# Side-chain substitutions in a minibinder against MraZ

The target was the transcriptional regulator MraZ from Pseudomonadota: MFRGEFSLTIDSKGRLAVPSRYRERLSEACGGKLVTTISLMNRCLCVYPFPQWQTLEDELKVLPALDRKAQSISHLLIGHASECDMDSHGRILVPQKLRKFAGLDKHVSMVGMVHRFELWDEAAWASTRDTLLGQVPDLLDEPSEALSSLVL

The starting design was a 66-residue minibinder: MTPAEKLAELAEEALEKREDTDEFAEAFEAFLRKYGDDMSDEEFNEAVDLEDEVYDIIKEREEAAQ

Modelled complex:
């Protein structure tokens, strides 16, 4: 569903316009219902259409209550989750606490990740992208079984 | 001039210069950087609505040219 990169703006009130190409898709797929939480891997936000969020939440709910690692991950993801619905015009309002976590200030990169999209500070995304590109030889050296099966 | 009227000027320029959807999206984001903090929620929503209408016009032109 989501792919590519878009350069977006977030204002001081946390308002962000969803790219026009996605507005109809999101309205049809989920009625604009979105859940935003932190990324565990990067200082960015992950935005899920509600059905995809519900799948993740259901998976988190069945993790053992005494598994400390699983509970820590759940506290981070569910504890930072906020309903940031896209309104009928195509606007999302990102809460200040989440903006602060991801360092979102005016220049934002929206990065499609198939079932969700991410919101990054634009400079932080550019730096991460450049770092990842520099790491490609190492990423492909001794690849996992899943990675080895891909045609690149 | 209202932010919506300013965006309408940018839209007219985009259509005259035959910008594609990506070029207009960049112009809209630059508009939001300049005017976003000064807009009420109503003004912001009007701007997003207008951008969506212009996006559809540009996209329809591109499809008709194929």
């Amino acid at each position: 569903m989501f792919r590519g990169e878009f350069s977006l703006t977030i204002d001081s009130k946390g308002r962000l316009a969803v790219p026009s190409r996605y507005r109809e898709r999101l309205s049809e797929a989920c009625g604009g219902k979105l859940v935003t939480t932190i990324s565990l891997m990067n200082r960015c936000l992950c935005v899920y259409p509600f059905p995809q969020w519900q799948t993740l939440e259901d998976e988190l709910k069945v993790l053992p209550a005494l598994d400390r690692k699983a509970q820590s991950i759940s506290h981070l993801l569910i504890g930072h989750a906020s309903e940031c619905d896209m309104d009928s015009h195509g606007r999302i309002l990102v809460p200040q606490k989440l903006r602060k976590f991801a360092g979102l200030d005016k220049h934002v990169s929206m990065v499609g990740m198939v079932h969700r999209f991410e919101l990054w500070d634009e400079a932080a995304w550019a730096s991460t992208r450049d770092t990842l590109l520099g790491q490609v030889p190492d990423l492909l050296d001794e690849p996992s079984e899943a990675l080895s099966s891909l045609v690149l | 001039m209202t932010p919506a009227e300013k965006l309408a000027e940018l839209a007219e320029e985009a259509l005259e210069k035959r910008e594609d959807t990506d070029e207009f999206a960049e112009a809209f984001e630059a508009f939001l950087r300049k005017y976003g903090d000064d807009m009420s929620d109503e003004e912001f929503n009007e701007a997003v609505d207008l951008e969506d209408e212009v996006y559809d016009i540009i996209k329809e032109r591109e499809e008709a040219a194929q």

The site on MraZ comprised strand residues, including Leu8, Thr9, Arg15, Arg91 and His107, loop residues such as Ser12 and His89, and the helical residues Ser20, Arg21 and Arg23. The binder met this arginine-rich surface with its second and third helices and the loop between them. All structures and binding outcomes described here were computed, not measured.

Each mutant was made from, and compared with, the working design, meaning the best sequence up to that point.

## 1. E29D

Bearing the E29D substitution, the binder was predicted to bind less strongly. Glu29, in its second helix, had rested against the target's Leu8 and hydrogen-bonded with the backbone and side chain of Thr9. Aspartate kept these contacts, so they did not explain the decline, although a shorter side chain may have made them with more strain.

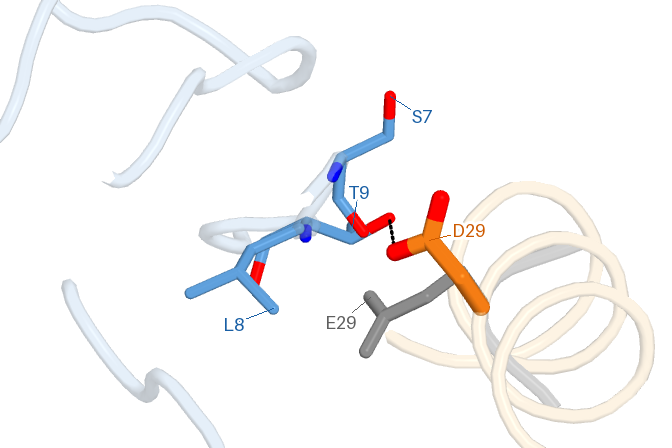
E29D near the target's Ser7, Leu8 and Thr9, with the old side chain gray, the new one orange and target residues blue. In every panel, a dashed line is a polar contact in that particular model; the text follows the consensus of the predictions, so the two can differ.

## 2. N45D

The predicted affinity of N45D was far below that of the working design. Asn45, in the binder's third helix, had lain against the target's His89. The substitution added a negative charge with little change in shape, but the mutant could not be docked reliably, leaving the cause unclear.

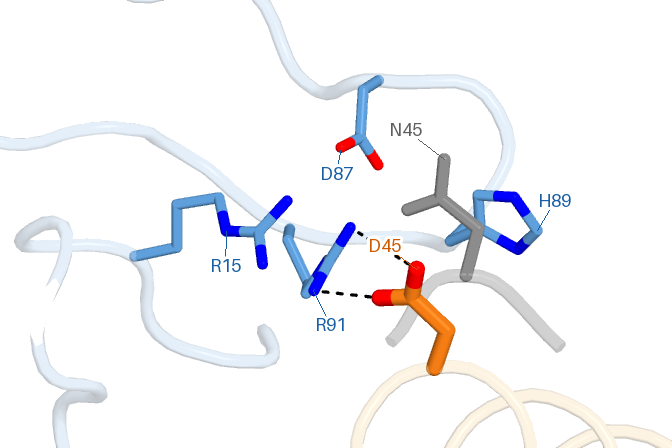
N45D with the target's Arg15, Asp87, His89 and Arg91.

## 3. F28A/L32F

When F28A/L32F was introduced, the computed verdict was severe impairment. In the binder's second helix, Phe28 had only grazed the target's Ala17, while Leu32 had leaned on Thr9. No dependable complex emerged. Removing one ring and adding another may have disturbed the binder's own packing, but neither substitution was tested separately.

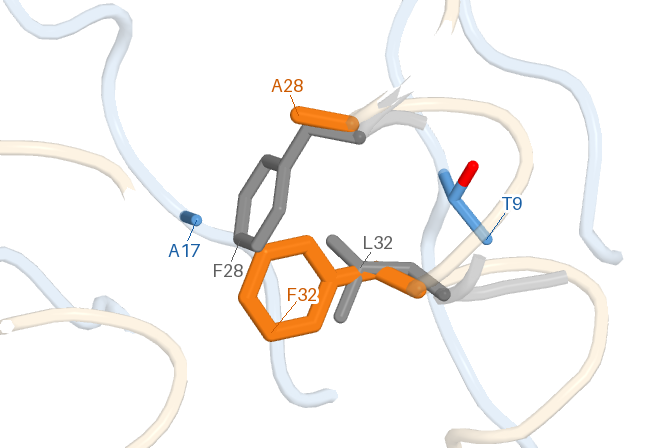
F28A/L32F laid onto the earlier design's pose, with the target's Thr9 and Ala17.

## 4. D52T

With D52T, the binder was predicted to bind more strongly. Asp52, in its third helix, had formed a hydrogen bond with the target's Ser20 and a salt bridge with Arg23. Threonine gave these up for a hydrogen bond to Arg23, and the binder's Val48 gained contact with the target's Gly90. Since the binder's Glu51 already paired with Arg23, a small neutral side chain may have suited this spot better than another acid. This mutant became the working design.

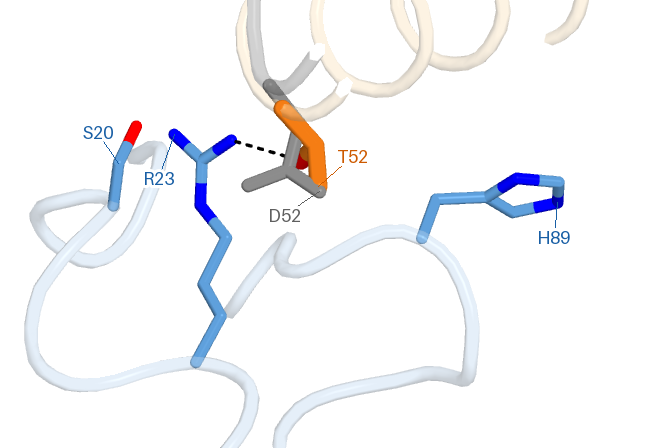
D52T with the target's Ser20, Arg23 and His89.

## 5. T52Y

T52Y appeared to have much lower affinity in the prediction. Where threonine had hydrogen-bonded to the target's Arg23, tyrosine spread across Ser20, Arg23 and Glu24, hydrogen-bonding to the last. The binder's Lys59 gained a salt bridge to Glu24, but its Asp56 came near that same negative charge. Its Val48 backbone and Glu51 both lost their polar links to Arg23, suggesting that the bulky ring had displaced the arginine.

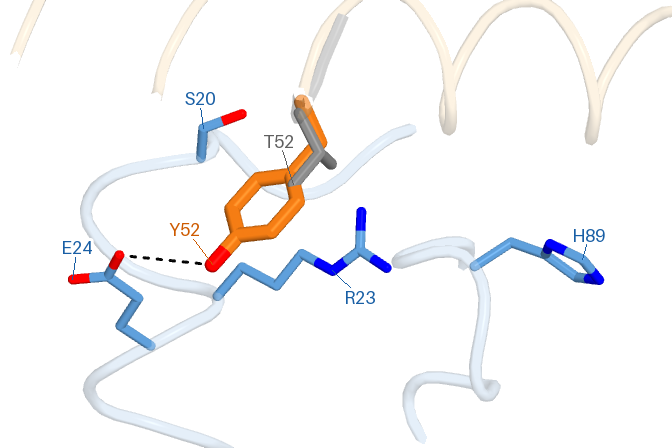
T52Y with the target's Ser20, Arg23, Glu24 and His89.

## 6. D49Y

Introducing D49Y greatly impaired predicted binding. Asp49, in the binder's third helix, had both touched and hydrogen-bonded to the target's His89. Tyrosine scarcely reached the histidine, and the binder's Arg33 no longer rested on the target's Thr9. A short hydrogen-bonding group seemed to fit this loop better than a large ring.

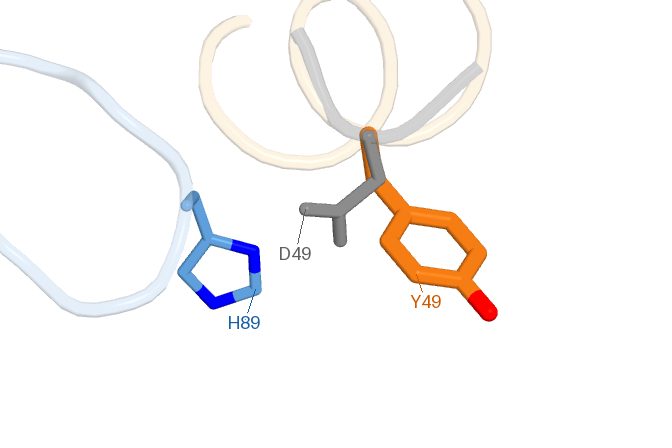
D49Y beside the target's His89.

## 7. A25E/T52Y

Carrying A25E/T52Y, the binder was expected to bind far less strongly. Position 25, in its second helix, had lacked a steady contact and now hydrogen-bonded to the backbone of the target's Ser20. Tyr52 lay against Ser20 and Arg23 without threonine's hydrogen bond, and the binder's Val48 lost its links to the target's Arg23 and Gly90. The added glutamate did not rescue the tyrosine.

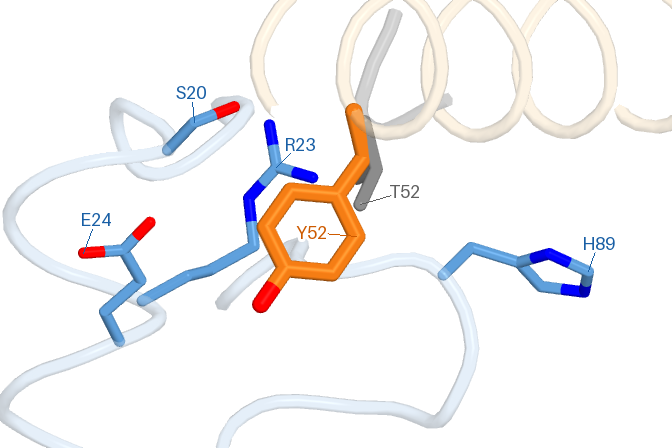
T52Y with the target's Ser20, Arg23, Glu24 and His89.

## 8. Y55H

The modelled affinity of Y55H fell well short of the working design's. Tyr55, in the binder's third helix, had covered the target's Ser20 and Arg21, whereas histidine reached only Ser20. Elsewhere, the binder's Asp37 gained a salt bridge to the target's Lys106, while its Arg33 lost packing against Thr9. The smaller ring probably offered too little surface to Arg21.

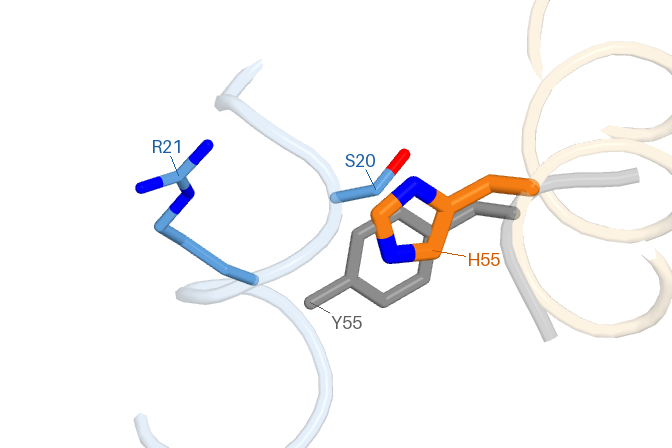
Y55H with the target's Ser20 and Arg21.

## 9. F44I

For F44I, the computed result was a large loss of binding. Phe44, in the binder's third helix, had been seated against the target's Arg15 and Arg91. The mutant's placement was uncertain. An aromatic face can stack against arginine, which branched, aliphatic isoleucine presumably could not reproduce.

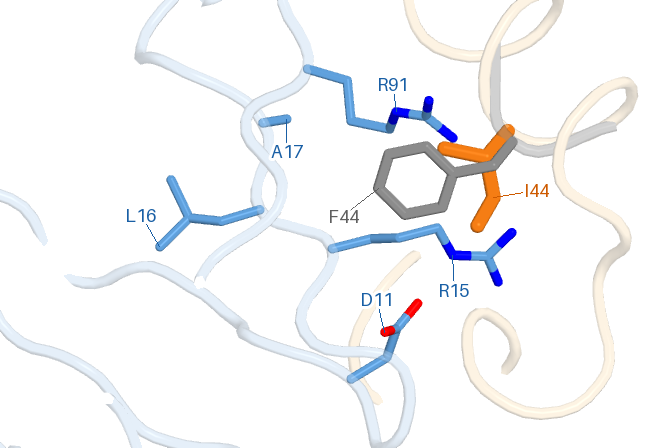
F44I laid onto the earlier design's pose, with the target's Asp11, Arg15, Leu16, Ala17 and Arg91.

## 10. R33Q

With R33Q, the binder was predicted to hold the target much more weakly. Arg33, in its second helix, had contacted and hydrogen-bonded to the target's Thr9 and His107. Glutamine kept all but the hydrogen bond to Thr9. Arginine's reach and charge may have mattered, though this small difference in contacts hardly explained so large a drop.

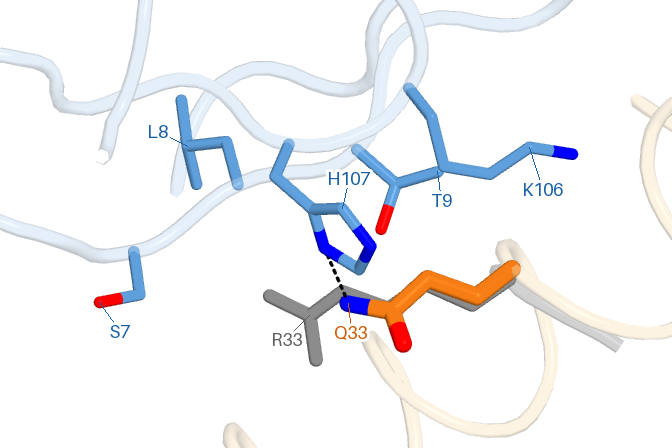
R33Q with the target's Ser7, Leu8, Thr9, Lys106 and His107.

## 11. E29D with Thr52 present

Made again in the current working design, E29D had far lower computed affinity. Aspartate once more preserved glutamate's contacts with the target's Leu8 and Thr9, so these offered no explanation. Shortening this side chain had now been unfavorable in both backgrounds.

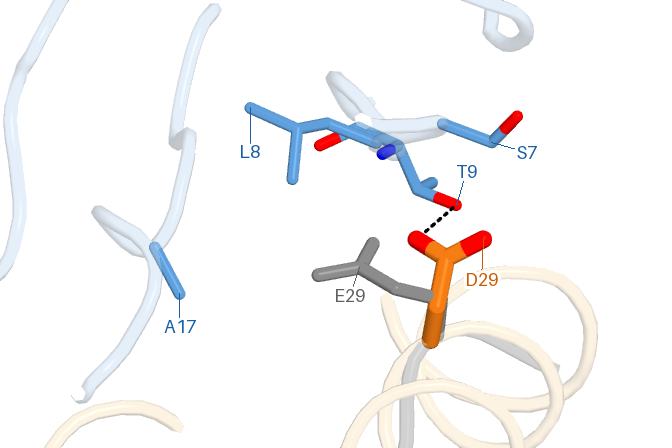
E29D with the target's Ser7, Leu8, Thr9 and Ala17.

## 12. A25E/Y55W

Introducing A25E/Y55W sharply impaired predicted binding. The binder's Glu25 made a new salt bridge with the target's Arg21, and Trp55 covered Ser20 and Arg21 as tyrosine had. The binder's Val48, however, lost contact with the target's Gly90. The helices may have shifted, but the effect could not be assigned to either substitution.

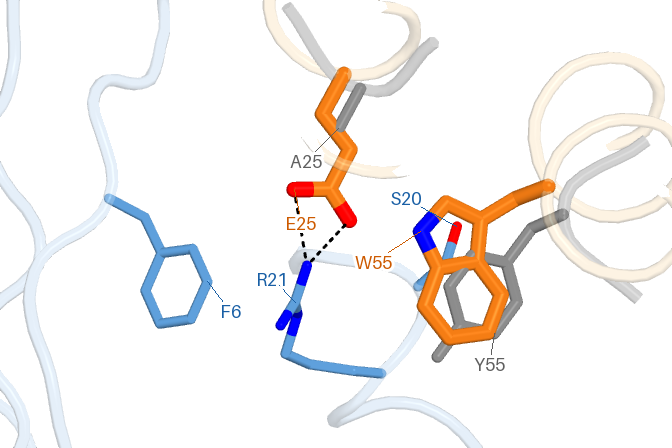
A25E/Y55W with the target's Phe6, Ser20 and Arg21.

## 13. D41Q

Bearing D41Q, the binder was expected to bind far more weakly. Asp41, early in its third helix, had formed salt bridges with the target's Arg15 and Arg91. The mutant gave no trustworthy binding arrangement, plausibly because neutral glutamine could not balance these positive charges.

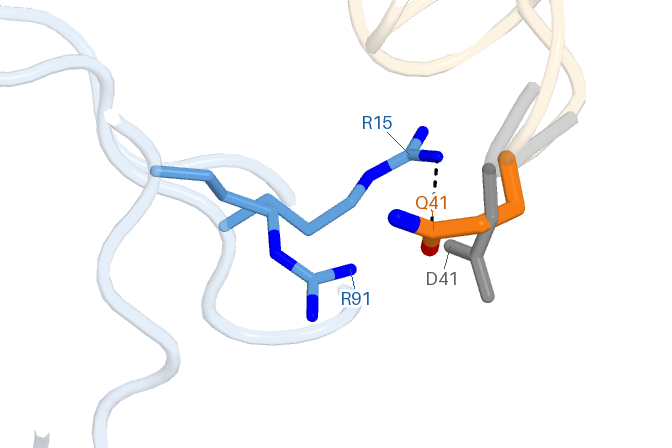
D41Q with the target's Arg15 and Arg91.

## 14. D37A/E51H

The predicted affinity of D37A/E51H was much lower than the working design's. Asp37, ending the binder's second helix, had hydrogen-bonded to the target's Ser12, despite lying near the like-charged Asp11. Glu51, in the third helix, had engaged the target's Ser20 and Arg23. The complex could not be modelled with confidence, and either loss might have been responsible.

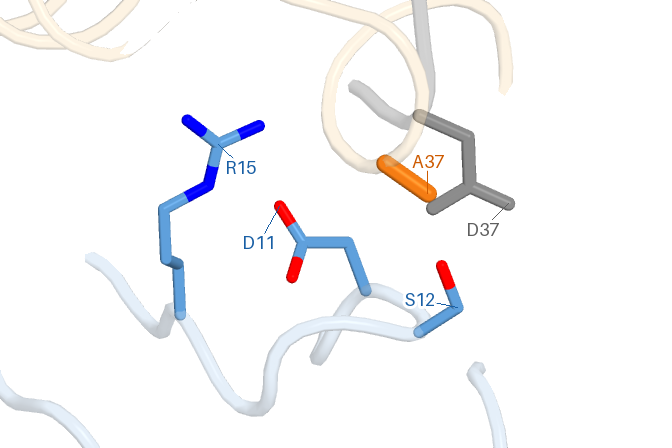
D37A laid onto the earlier design's pose, with the target's Asp11, Ser12 and Arg15.

## 15. E51M

When E51M was introduced, the computed verdict was marked impairment. Methionine was similar in length to glutamate but could replace neither its hydrogen bond to the target's Ser20 nor its salt bridge to Arg23. No reliable placement was found. As with the preceding mutant, the outcome was consistent with a need for an acid here.

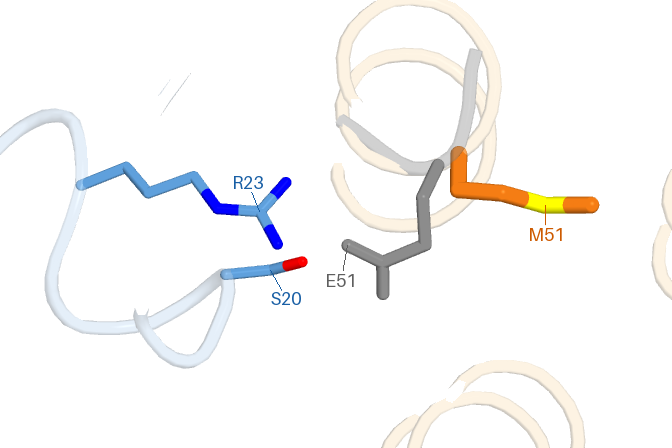
E51M laid onto the earlier design's pose, with the target's Ser20 and Arg23.

## 16. D37T/M39P

With D37T/M39P, the binder was predicted to bind much less strongly. Its Asp37 had engaged the target's Ser12, while the backbone of Met39, in the connecting loop, had hydrogen-bonded to the target's Arg15. The mutant's position was unresolved. Proline may have distorted the loop, or threonine may have served Ser12 poorly; the effects were not separable.

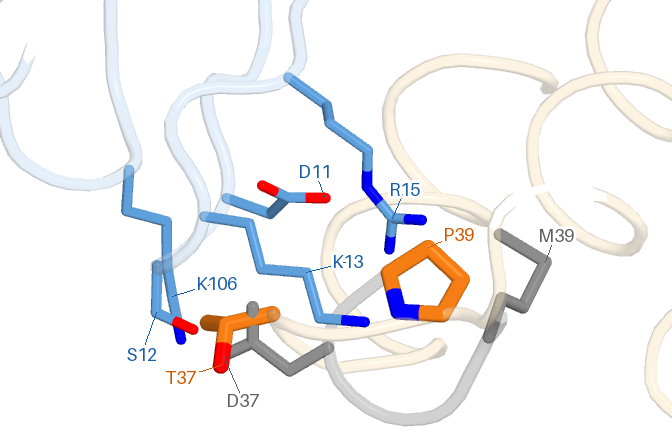
D37T/M39P laid onto the earlier design's pose, with the target's Asp11, Ser12, Lys13, Arg15 and Lys106.

## 17. E29Q/N45D

The predicted affinity of E29Q/N45D was higher than that of the working design. Gln29 retained glutamate's length and its contacts with the target's Leu8 and Thr9. Asp45 stayed against the target's His89 and added a salt bridge to Arg91, though it also approached the like-charged Asp87. The binder's Asp37, Asp41 and Phe44 gained packing against the target's Ser12, Arg91 and Leu16, respectively.

N45D alone had fared very poorly in the starting design, so its effect may have depended on Gln29, Thr52 or both, perhaps because they removed negative charge. E29Q was never tested alone, and neither substitution could take sole credit. Both were kept.

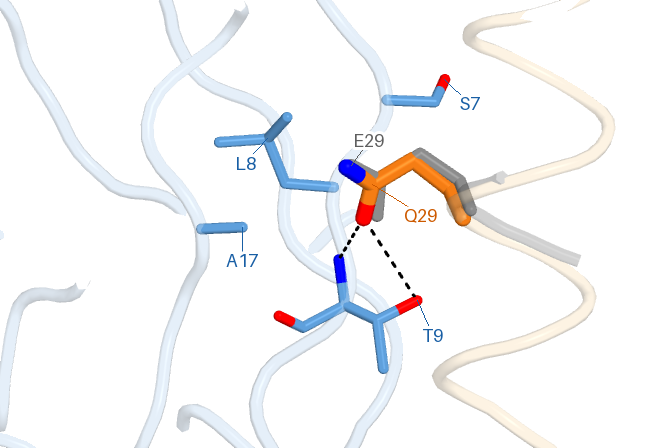
E29Q with the target's Ser7, Leu8, Thr9 and Ala17.

## The final design

The best design overall carried E29Q/N45D/D52T: MTPAEKLAELAEEALEKREDTDEFAEAFQAFLRKYGDDMSDEEFDEAVDLETEVYDIIKEREEAAQ

It was predicted to bind far better than the starting design, with a confidently modelled interface.

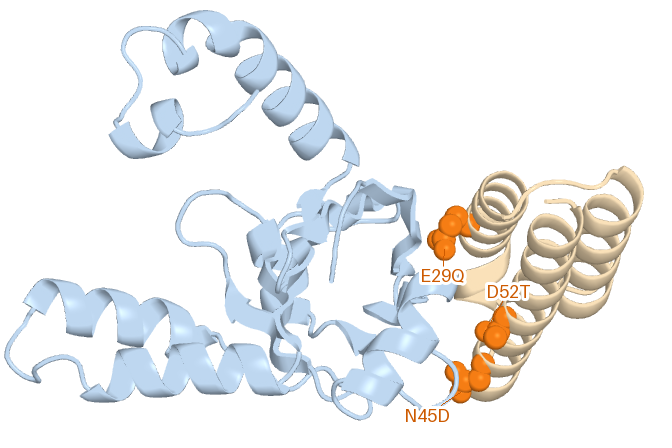
The final complex, with the target pale blue, the binder pale orange and side chains that differ from the start as orange spheres.

## What the predictions favored

The target's arginines appeared to anchor the interface. The predictions favored an acid at binder position 41 and an aromatic ring at 44, both facing Arg15 and Arg91. Opposite the target's Ser20, Arg21 and Arg23, they favored glutamate at 51, a small neutral hydrogen-bonding residue at 52 and tyrosine at 55. Beside the target's His89, they favored aspartate at 49, and accepted it at 45 in the company of Gln29 and Thr52.

Along the target strand bearing Leu8 and Thr9, the preferred binder residues were long and polar: glutamine or glutamate at 29 and arginine at 33. Phe28, Leu32, Asp37 and Met39 seemed best retained, although they were changed only in double mutants.

The predictions disfavored bulky rings at 49 and 52, shorter side chains at 29, 33 and 55, loss of the ring at 44, and loss of negative charge at 41 or 51. New contacts alone were a poor guide, since several mutants gained a salt bridge yet lost neighboring interactions and fell in predicted affinity.